# Side-chain changes at a nanobody interface with an actinomycete zinc finger protein

## The starting complex

The starting design was a nanobody (VHH) of 122 residues, directed at a zinc finger protein from Actinomycetes, whose sequence here may represent a single domain. All complexes described below were modelled, and every binding outcome is a prediction drawn from them rather than a measurement.

Target sequence: MFLGREQVWWIVPAGQQIRHAITDHPGSRPAGDLVTALCSAGVKLPYETWPTSREPASRRITARCPVCETRVADRQEKVEGLTVSTWDS

Starting nanobody: QVQLVESGGGSVQPGGSLRLSCVVSGYTDILIFMGWFRQVPGKGLEWVSGIISEDSKPYYADSVKGRFTISQDNAKNTVYLQMNSLKPEDTAMYYCAAYLKSSSTGLAYFYWGKGTQVTVSS

Modelled complex:
């Protein structure tokens, strides 16, 4: 069995109010870039909300895409050492 | 122009039942998911139940498993949520949601109805 260190981030894509799971590191590409979420849909990487005076606007958004949730659960069953993180912006 | 219209909300006593309906029209994109979310004023949006098109299976949040049943009637573009054994904690505005993917851009978005109120109180 191939076991790599795999990471999943829950992000709030630009223009959305629901978190989606992605495998690309959200900070490694420009905001607005299109990436494929685990639900197989394209999502845009988030822009930083209002600069830094308080906390990220995404902190309030806790609802998760149910399709992504199913796919993360499947990966957790199949991949040892999967790291699942929340990305706030 | 995608439209989602909910109905069936209302007031009931604890232990009661309600059946929500959502009629979906006006989409040509690929349907990925259709289902229900809810929101209590001052709190975040919470997923309740839905059907994932890829496997055609119903899914439920842990808080509603065994009490709520989702079904769909494709001939009428309608999804239903049967809510049994209702509790005061189920009080919320219930929103029908459809997750649609554009085949031309690969982008997908959730589309929302205007909501239907469910109130469970003595």
């Amino acid at each position: 069995m191939f076991l790599g260190r795999e990471q999943v981030w829950w992000i709030v894509p630009a223009g959305q109010q629901i978190r989606h799971a992605i495998t690309d590191h959200p900070g490694s590409r420009p905001a607005g870039d299109l990436v494929t979420a685990l639900c197989s849909a394209g999502v845009k990487l988030p822009y930083e909300t209002w600069p830094t005076s308080r906390e990220p606007a995404s902190r309030r958004i806790t609802a998760r895409c149910p399709v992504c949730e199913t796919r993360v659960a499947d990966r957790q069953e199949k991949v040892e050492g999967l790291t699942v993180s929340t990305w706030d912006s | 122009q995608v439209q989602l219209v909910e109905s069936g909300g209302g007031s009931v006593q604890p232990g009661g039942s309600l059946r929500l309906s959502c009629v979906v029209s006006g989409y040509t994109d690929i349907l990925i998911f259709m289902g229900w979310f809810r929101q209590v004023p001052g709190k975040g949006l919470e997923w309740v139940s839905g059907i994932i098109s890829e496997d055609s299976k119903p899914y439920y949040a842990d808080s509603v498993k065994g009490r709520f049943t989702i079904s769909q009637d494709n001939a009428k573009n309608t999804v239903y949520l049967q809510m049994n054994s209702l509790k005061p904690e189920d009080t919320a505005m219930y929103y029908c949601a459809a997750y649609l993917k554009s085949s031309s851009t690969g982008l997908a978005y959730f589309y929302w109805g205007k909501g239907t109120q469910v109130t469970v109180s003595s």

Residues are numbered sequentially along each chain, not by an antibody scheme.

The nanobody lay across a target helix and the neighbouring strands and loops. On the helix, the target's Pro66 was covered by the binder's Phe33 (CDR1) and the framework residues Phe37 and Trp47, while the target's Val67 met Ile32, Phe33 and Ile52. From CDR2, Tyr59 rested on the target's Thr70, and Glu54 formed a salt bridge with its Arg71.

CDR3 supplied most of the remainder. Its Tyr99 lay against the target's His20, Cys39 and Cys65, its Phe110 against Ile18 and Cys65, and its Leu107 against Leu34 and Lys44. Hydrogen bonds joined the binder's Lys101, Gly106 and Ala108 to the target's Ser40, Gly42 and Gln16, respectively. The framework residues Phe37 and Trp112 also touched the target's Ile18.

Each variant was built on the running best, initially the starting design, and compared with it. All changes were in the nanobody.

## The helix face and its surroundings

The first variant combined F33H in CDR1 with Y99G in CDR3, and predicted affinity fell sharply. No reliable binding pose emerged. Phe33 had covered the target's Pro66 and Val67, for which histidine is a smaller, more polar partner, and glycine removed the entire side chain that had reached the target's His20, Cys39 and Cys65. Either loss could have been responsible, and both changes were discarded.

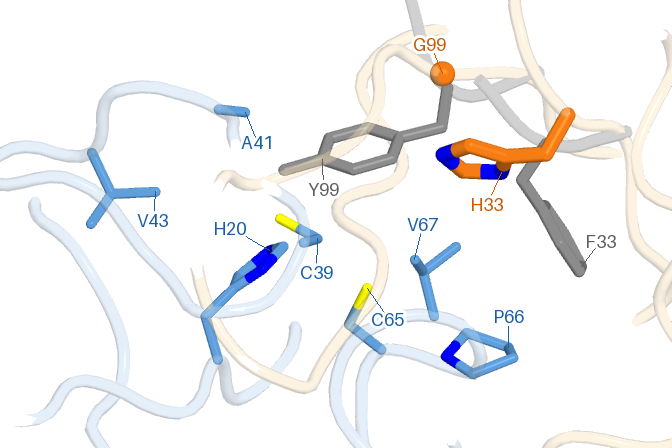
Y99G and F33H laid onto the earlier design's pose near the target's His20, Cys39, Cys65, Pro66 and Val67, with old side chains in gray, new ones in orange and target residues in blue. Throughout, dashed lines are the polar contacts of just the one model drawn; a bond that most other predictions lack is treated as absent in the text.

Pairing Y59L in CDR2 with A108P in CDR3 gave a far poorer predicted binder, which the model could not place with confidence. Tyr59 had lain on the target's Thr70, and Ala108 had hydrogen-bonded through its backbone to the target's Gln16. Proline lacks an amide hydrogen and restricts the backbone, so it may have disturbed that part of the loop, although this variant could not separate the two changes. Neither was kept.

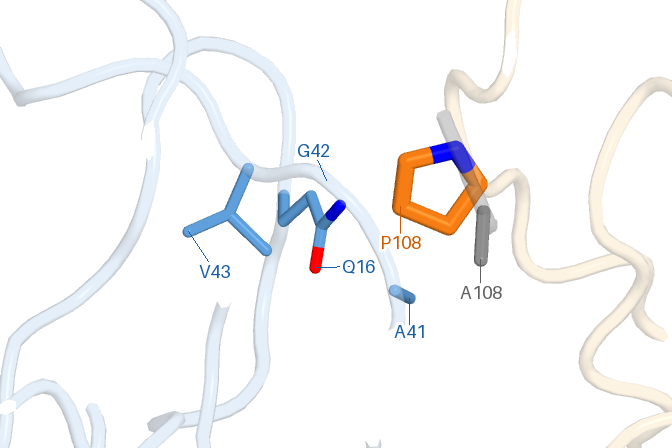
A108P beside the target's Gln16, Ala41, Gly42 and Val43.

With F33W alone, the nanobody was much less likely to bind, by the model, and again had no dependable pose. Tryptophan preserved the aromatic character of the residue covering the target's Pro66 and Val67 but added a second ring. The result suggested a closely fitted site with little room for extra bulk, and Phe33 stayed.

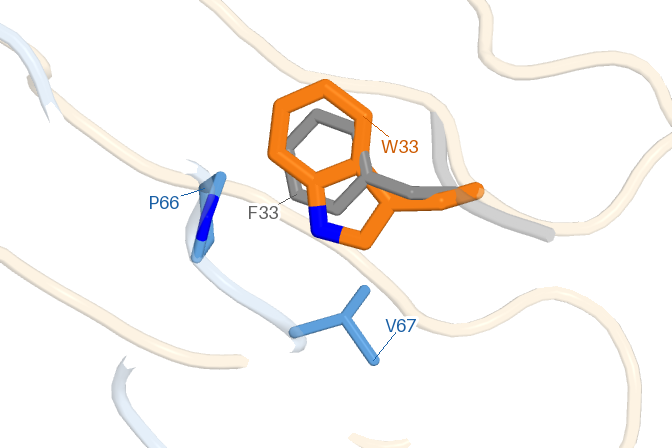
F33W laid onto the earlier design's pose, with the target's Pro66 and Val67.

The CDR2 changes I52Y and Y59M together lowered predicted affinity steeply, leaving the binding position uncertain. Ile52 had touched the target's Val67, and Tyr59 its Thr70. A large ring at position 52 may have crowded the helix, or flexible methionine may have supported it less well. The starting design remained the running best.

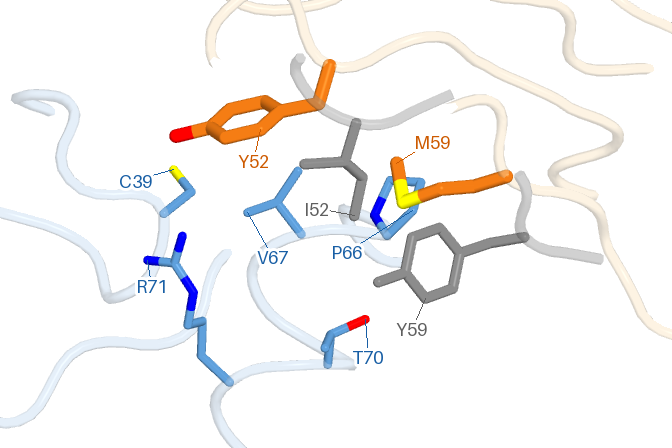
I52Y and Y59M near the target's Pro66, Val67, Thr70 and Arg71.

## From Ile18 across to Thr70

The CDR3 change F110Y increased predicted affinity. Like phenylalanine, tyrosine lay against the target's Ile18 and Cys65, but it also reached His20. Elsewhere, the binder's framework residues Phe37 and Leu45 gained contact with the target's Ala63. The added hydroxyl plausibly extended the ring toward a polar neighbour without sacrificing nonpolar contact, though no hydrogen bond from it was seen. This variant became the running best.

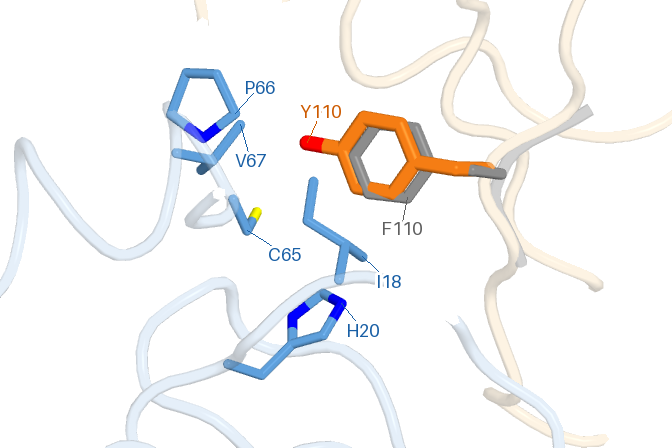
F110Y among the target's Ile18, His20, Cys65 and Pro66.

Y59F, which removed a hydroxyl in CDR2, produced a poorer predicted binder. Whereas tyrosine had rested on the target's Thr70, phenylalanine contacted Pro66, and the binder's Phe37 lost its contact with the target's Ala63. The relocated ring may have slightly altered how the framework sat against the target. Tyr59 was retained.

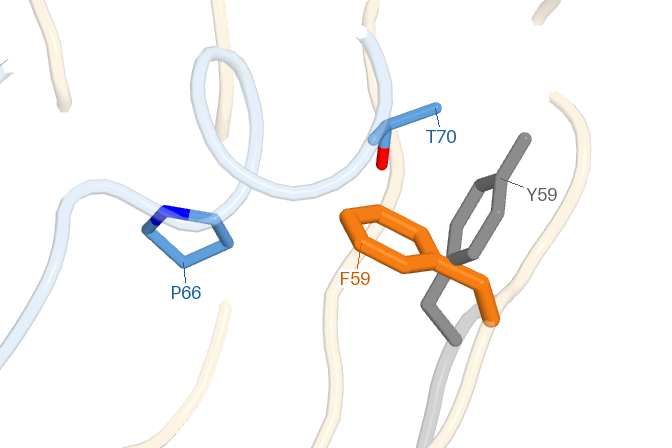
Y59F with the target's Pro66 and Thr70.

When L107I and A108P were made together in CDR3, predicted affinity dropped greatly and no trustworthy pose was found. In the running best, Leu107 touched the target's Leu34, Val43 and Lys44, and the Ala108 backbone bonded to its Gln16. Both variants containing Pro108 had now lost their pose, which cast suspicion on the proline, although it had never been tested alone. The pair was dropped.

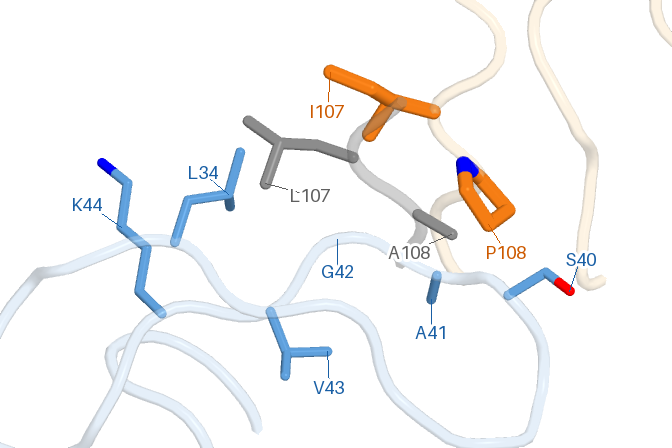
A108P and L107I beside the target's Leu34, Gly42, Val43 and Lys44.

F33M in CDR1 left the nanobody far less likely to bind, according to the model. Methionine still touched the target's Pro66 and Val67, so the contacts alone did not explain the decline. Taken with the tryptophan result, it suggested that the site favoured a flat, rigid ring of phenylalanine's size, and that hydrophobicity was not enough. Phe33 was again kept.

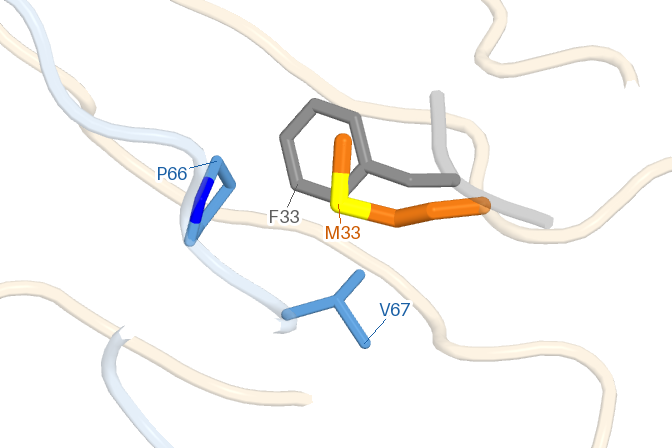
F33M against the target's Pro66 and Val67.

The next variant carried D29E in CDR1 and Y59L in CDR2, and its predicted affinity rose. Neither aspartate nor glutamate at position 29 made a persistent target contact. Leu59 only grazed the target's Pro66 and Thr70, and the binder's Ile52 and Trp112 lost their contacts with the target's Val67 and Ile18, respectively. These contacts did not account for the gain, and neither change could be credited individually. Leucine was evidently compatible with a modelled complex, however, which further implicated proline in the earlier Y59L and A108P variant. Both changes were carried forward in the new running best.

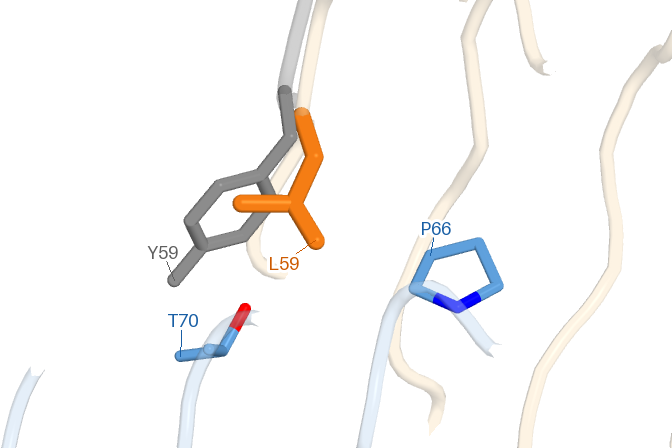
Y59L near the target's Pro66 and Thr70.

## The CDR3 surface and adjoining CDR2

On its own, L107I left predicted affinity essentially unchanged. Isoleucine kept the contact with the target's Leu34 but gave up those with Val43 and Lys44, which therefore seemed to contribute little. This tolerance also pointed to A108P as the likelier source of the loss when the two were combined. The running best kept Leu107.

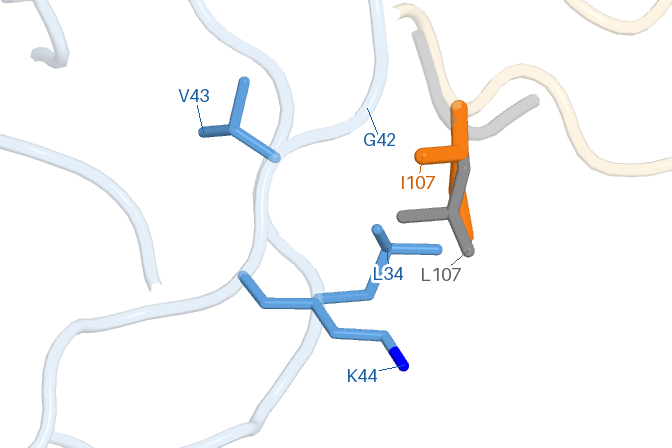
L107I with the target's Leu34, Val43 and Lys44.

Combining G106F with Y110F in CDR3 yielded a much poorer predicted binder. The backbone hydrogen bond from position 106 to the target's Gly42 survived. Phe110 touched the target's Ile18, Cys65 and Pro66 but no longer His20, and the binder's Phe37 lost contact with the target's Ala63. Reversing the earlier F110Y change probably explained part of the decline, and a bulky residue in place of flexible glycine may have strained the loop. Their shares were unresolved, and neither change was adopted.

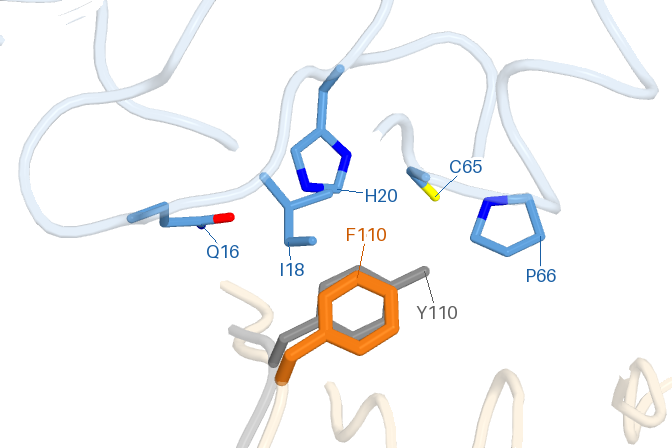
Y110F near the target's Ile18, His20, Cys65 and Pro66.

Predicted affinity decreased with Y99V. In the running best, Tyr99 hydrogen-bonded to the target's His20 and lay against His20, Cys39 and Cys65, whereas valine made no lasting contact. The pose shifted: the binder's Phe37 and Leu45 left the target's Ala63, and Lys101 lost its hydrogen bond to the target's Ser40. New contacts, including a backbone bond from the binder's Ala108 to Ser40, did not compensate. Valine appeared too short to reach into the site and was not kept.

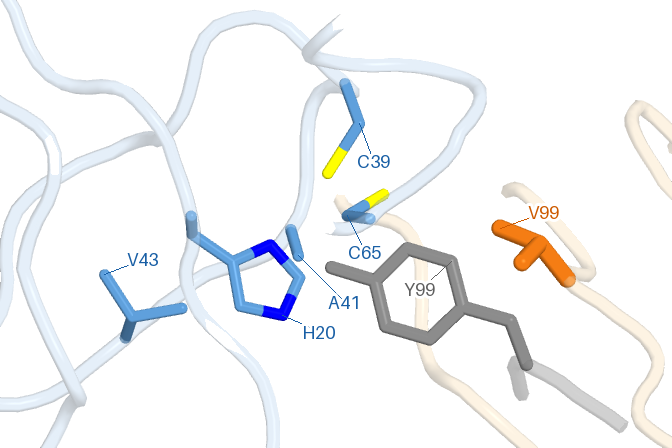
Y99V facing the target's His20, Cys39 and Cys65.

After the Y110P change, the model rated binding far less likely. Tyrosine had spanned the target's Ile18, His20 and Cys65, but proline only brushed Gln16. The binder's Phe37, Leu45 and Tyr109 also lost contact with the target's Pro66, Ala63 and Gln16, respectively, although Ile52 and Ala108 picked up contacts. Removing the aromatic ring while constraining the backbone probably undermined a central part of the interface. Tyr110 stayed.

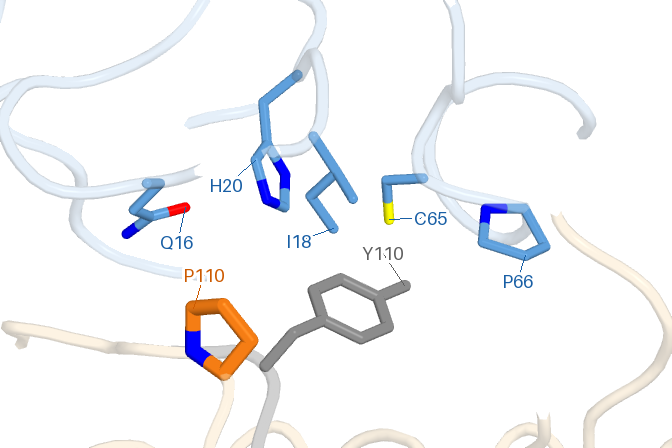
Y110P with the target's Gln16, Ile18, His20 and Cys65.

Y99L gave a better predicted binder. Leucine remained against the target's His20, though without tyrosine's hydrogen bond or its contacts with Cys39 and Cys65. The binder's Ile52 and Trp112 regained the target's Val67 and Ile18, and Ala108 replaced Lys101 against the target's Ala41. One interpretation was that leucine, longer than valine but smaller than tyrosine, reached His20 while allowing the surrounding interface to settle. This variant became the running best.

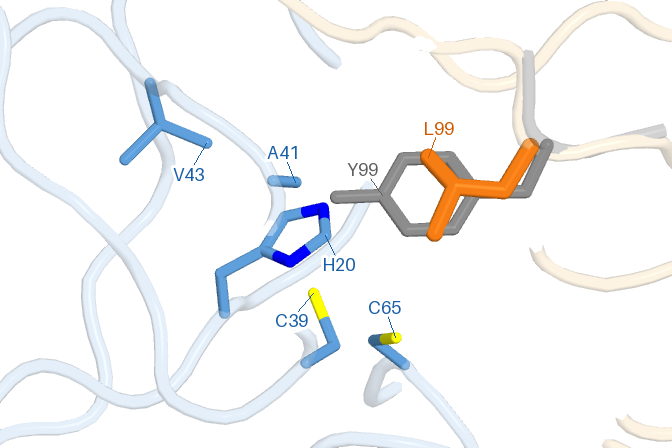
Y99L facing the target's His20, Cys39, Ala41 and Cys65.

The CDR2 change I52V made no appreciable difference to predicted affinity. Valine, one carbon smaller, only skimmed the target's Val67, against which isoleucine had rested. That contact thus appeared to be of secondary importance, and Ile52 was retained.

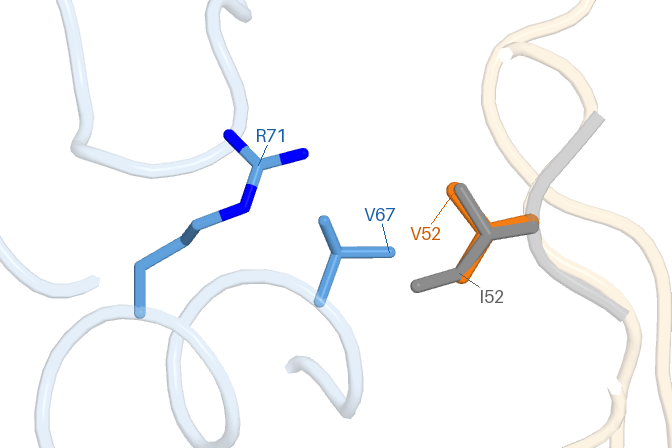
I52V near the target's Val67 and Arg71.

With Y109K in CDR3, the nanobody was about as likely to bind as before, by the model. Tyrosine had lain on the target's Gln16, while lysine found no stable partner. The pose shifted, moving the binder's Ile52 from the target's Val67 to Thr70 and its Leu99 from His20 to Cys39. The binder's Ile32 gained Val67 as Phe37 lost Pro66. These exchanges may have roughly balanced, and the change was not adopted.

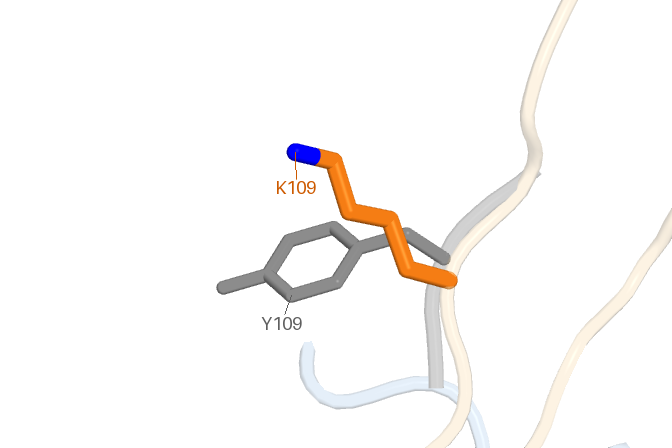
Y109K with the old binder laid onto the new pose, where no target residue lies close enough to be drawn.

Predicted affinity also held steady with Y109F. Phenylalanine preserved the contact with the target's Gln16, suggesting that the tyrosine hydroxyl added little there. The running best kept Tyr109.

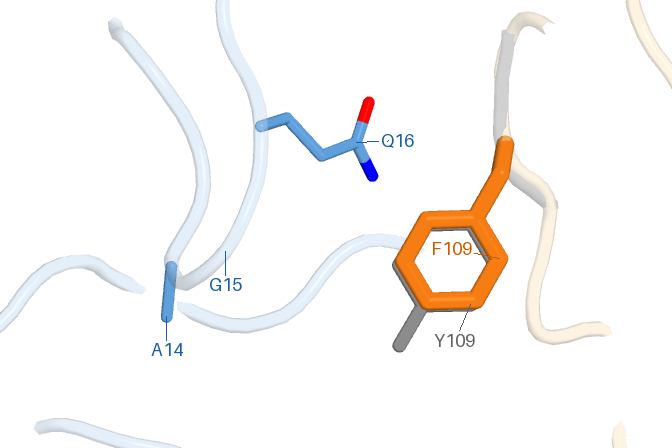
Y109F beside the target's Ala14, Gly15 and Gln16.

## The resulting design

The best design overall carried D29E, Y59L, Y99L and F110Y. It was a far better predicted binder than the starting nanobody, and its interface was modelled with confidence.

Final nanobody: QVQLVESGGGSVQPGGSLRLSCVVSGYTEILIFMGWFRQVPGKGLEWVSGIISEDSKPLYADSVKGRFTISQDNAKNTVYLQMNSLKPEDTAMYYCAALLKSSSTGLAYYYWGKGTQVTVSS

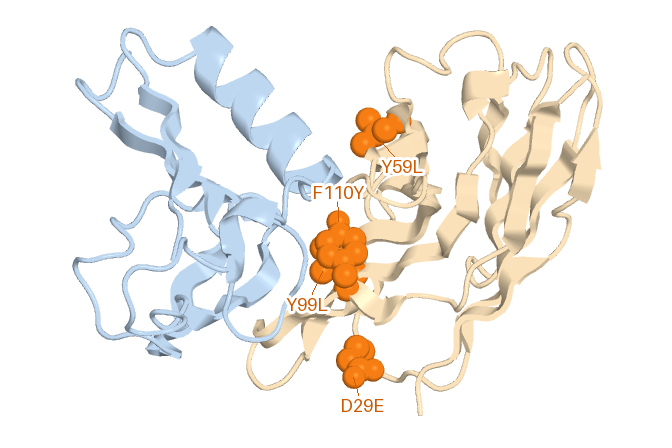
The whole final complex, with the target in pale blue, the binder in pale orange and side chains that differ from the start as orange spheres.

## What the target wants from a binder

The predictions favoured closely fitted, largely nonpolar side chains over two neighbouring target patches. Over Pro66 and Val67, they preferred phenylalanine at binder position 33, flanked by Phe37, Trp47 and either isoleucine or valine at 52. Over Ile18, His20 and Cys65, they preferred tyrosine at binder position 110, with the medium-length leucine at 99. The final model also held CDR3 through hydrogen bonds from Lys101 to the target's Ser40, from Gly106 and Ala108 to its Gly42, and from Ala108 to its Gln16.

Binder positions 107 and 109 tolerated the single substitutions tried, while Glu29 and Leu59 were favoured only as a pair. The predictions argued against tryptophan or methionine at 33, phenylalanine at 59, valine at 99 and proline at 110. Proline at 108 was also suspect, though tested only in combination. Histidine at 33, tyrosine at 52, methionine at 59, glycine at 99 and phenylalanine at 106 each appeared only in a strongly disfavoured pair, and so warranted caution without being individually ruled out.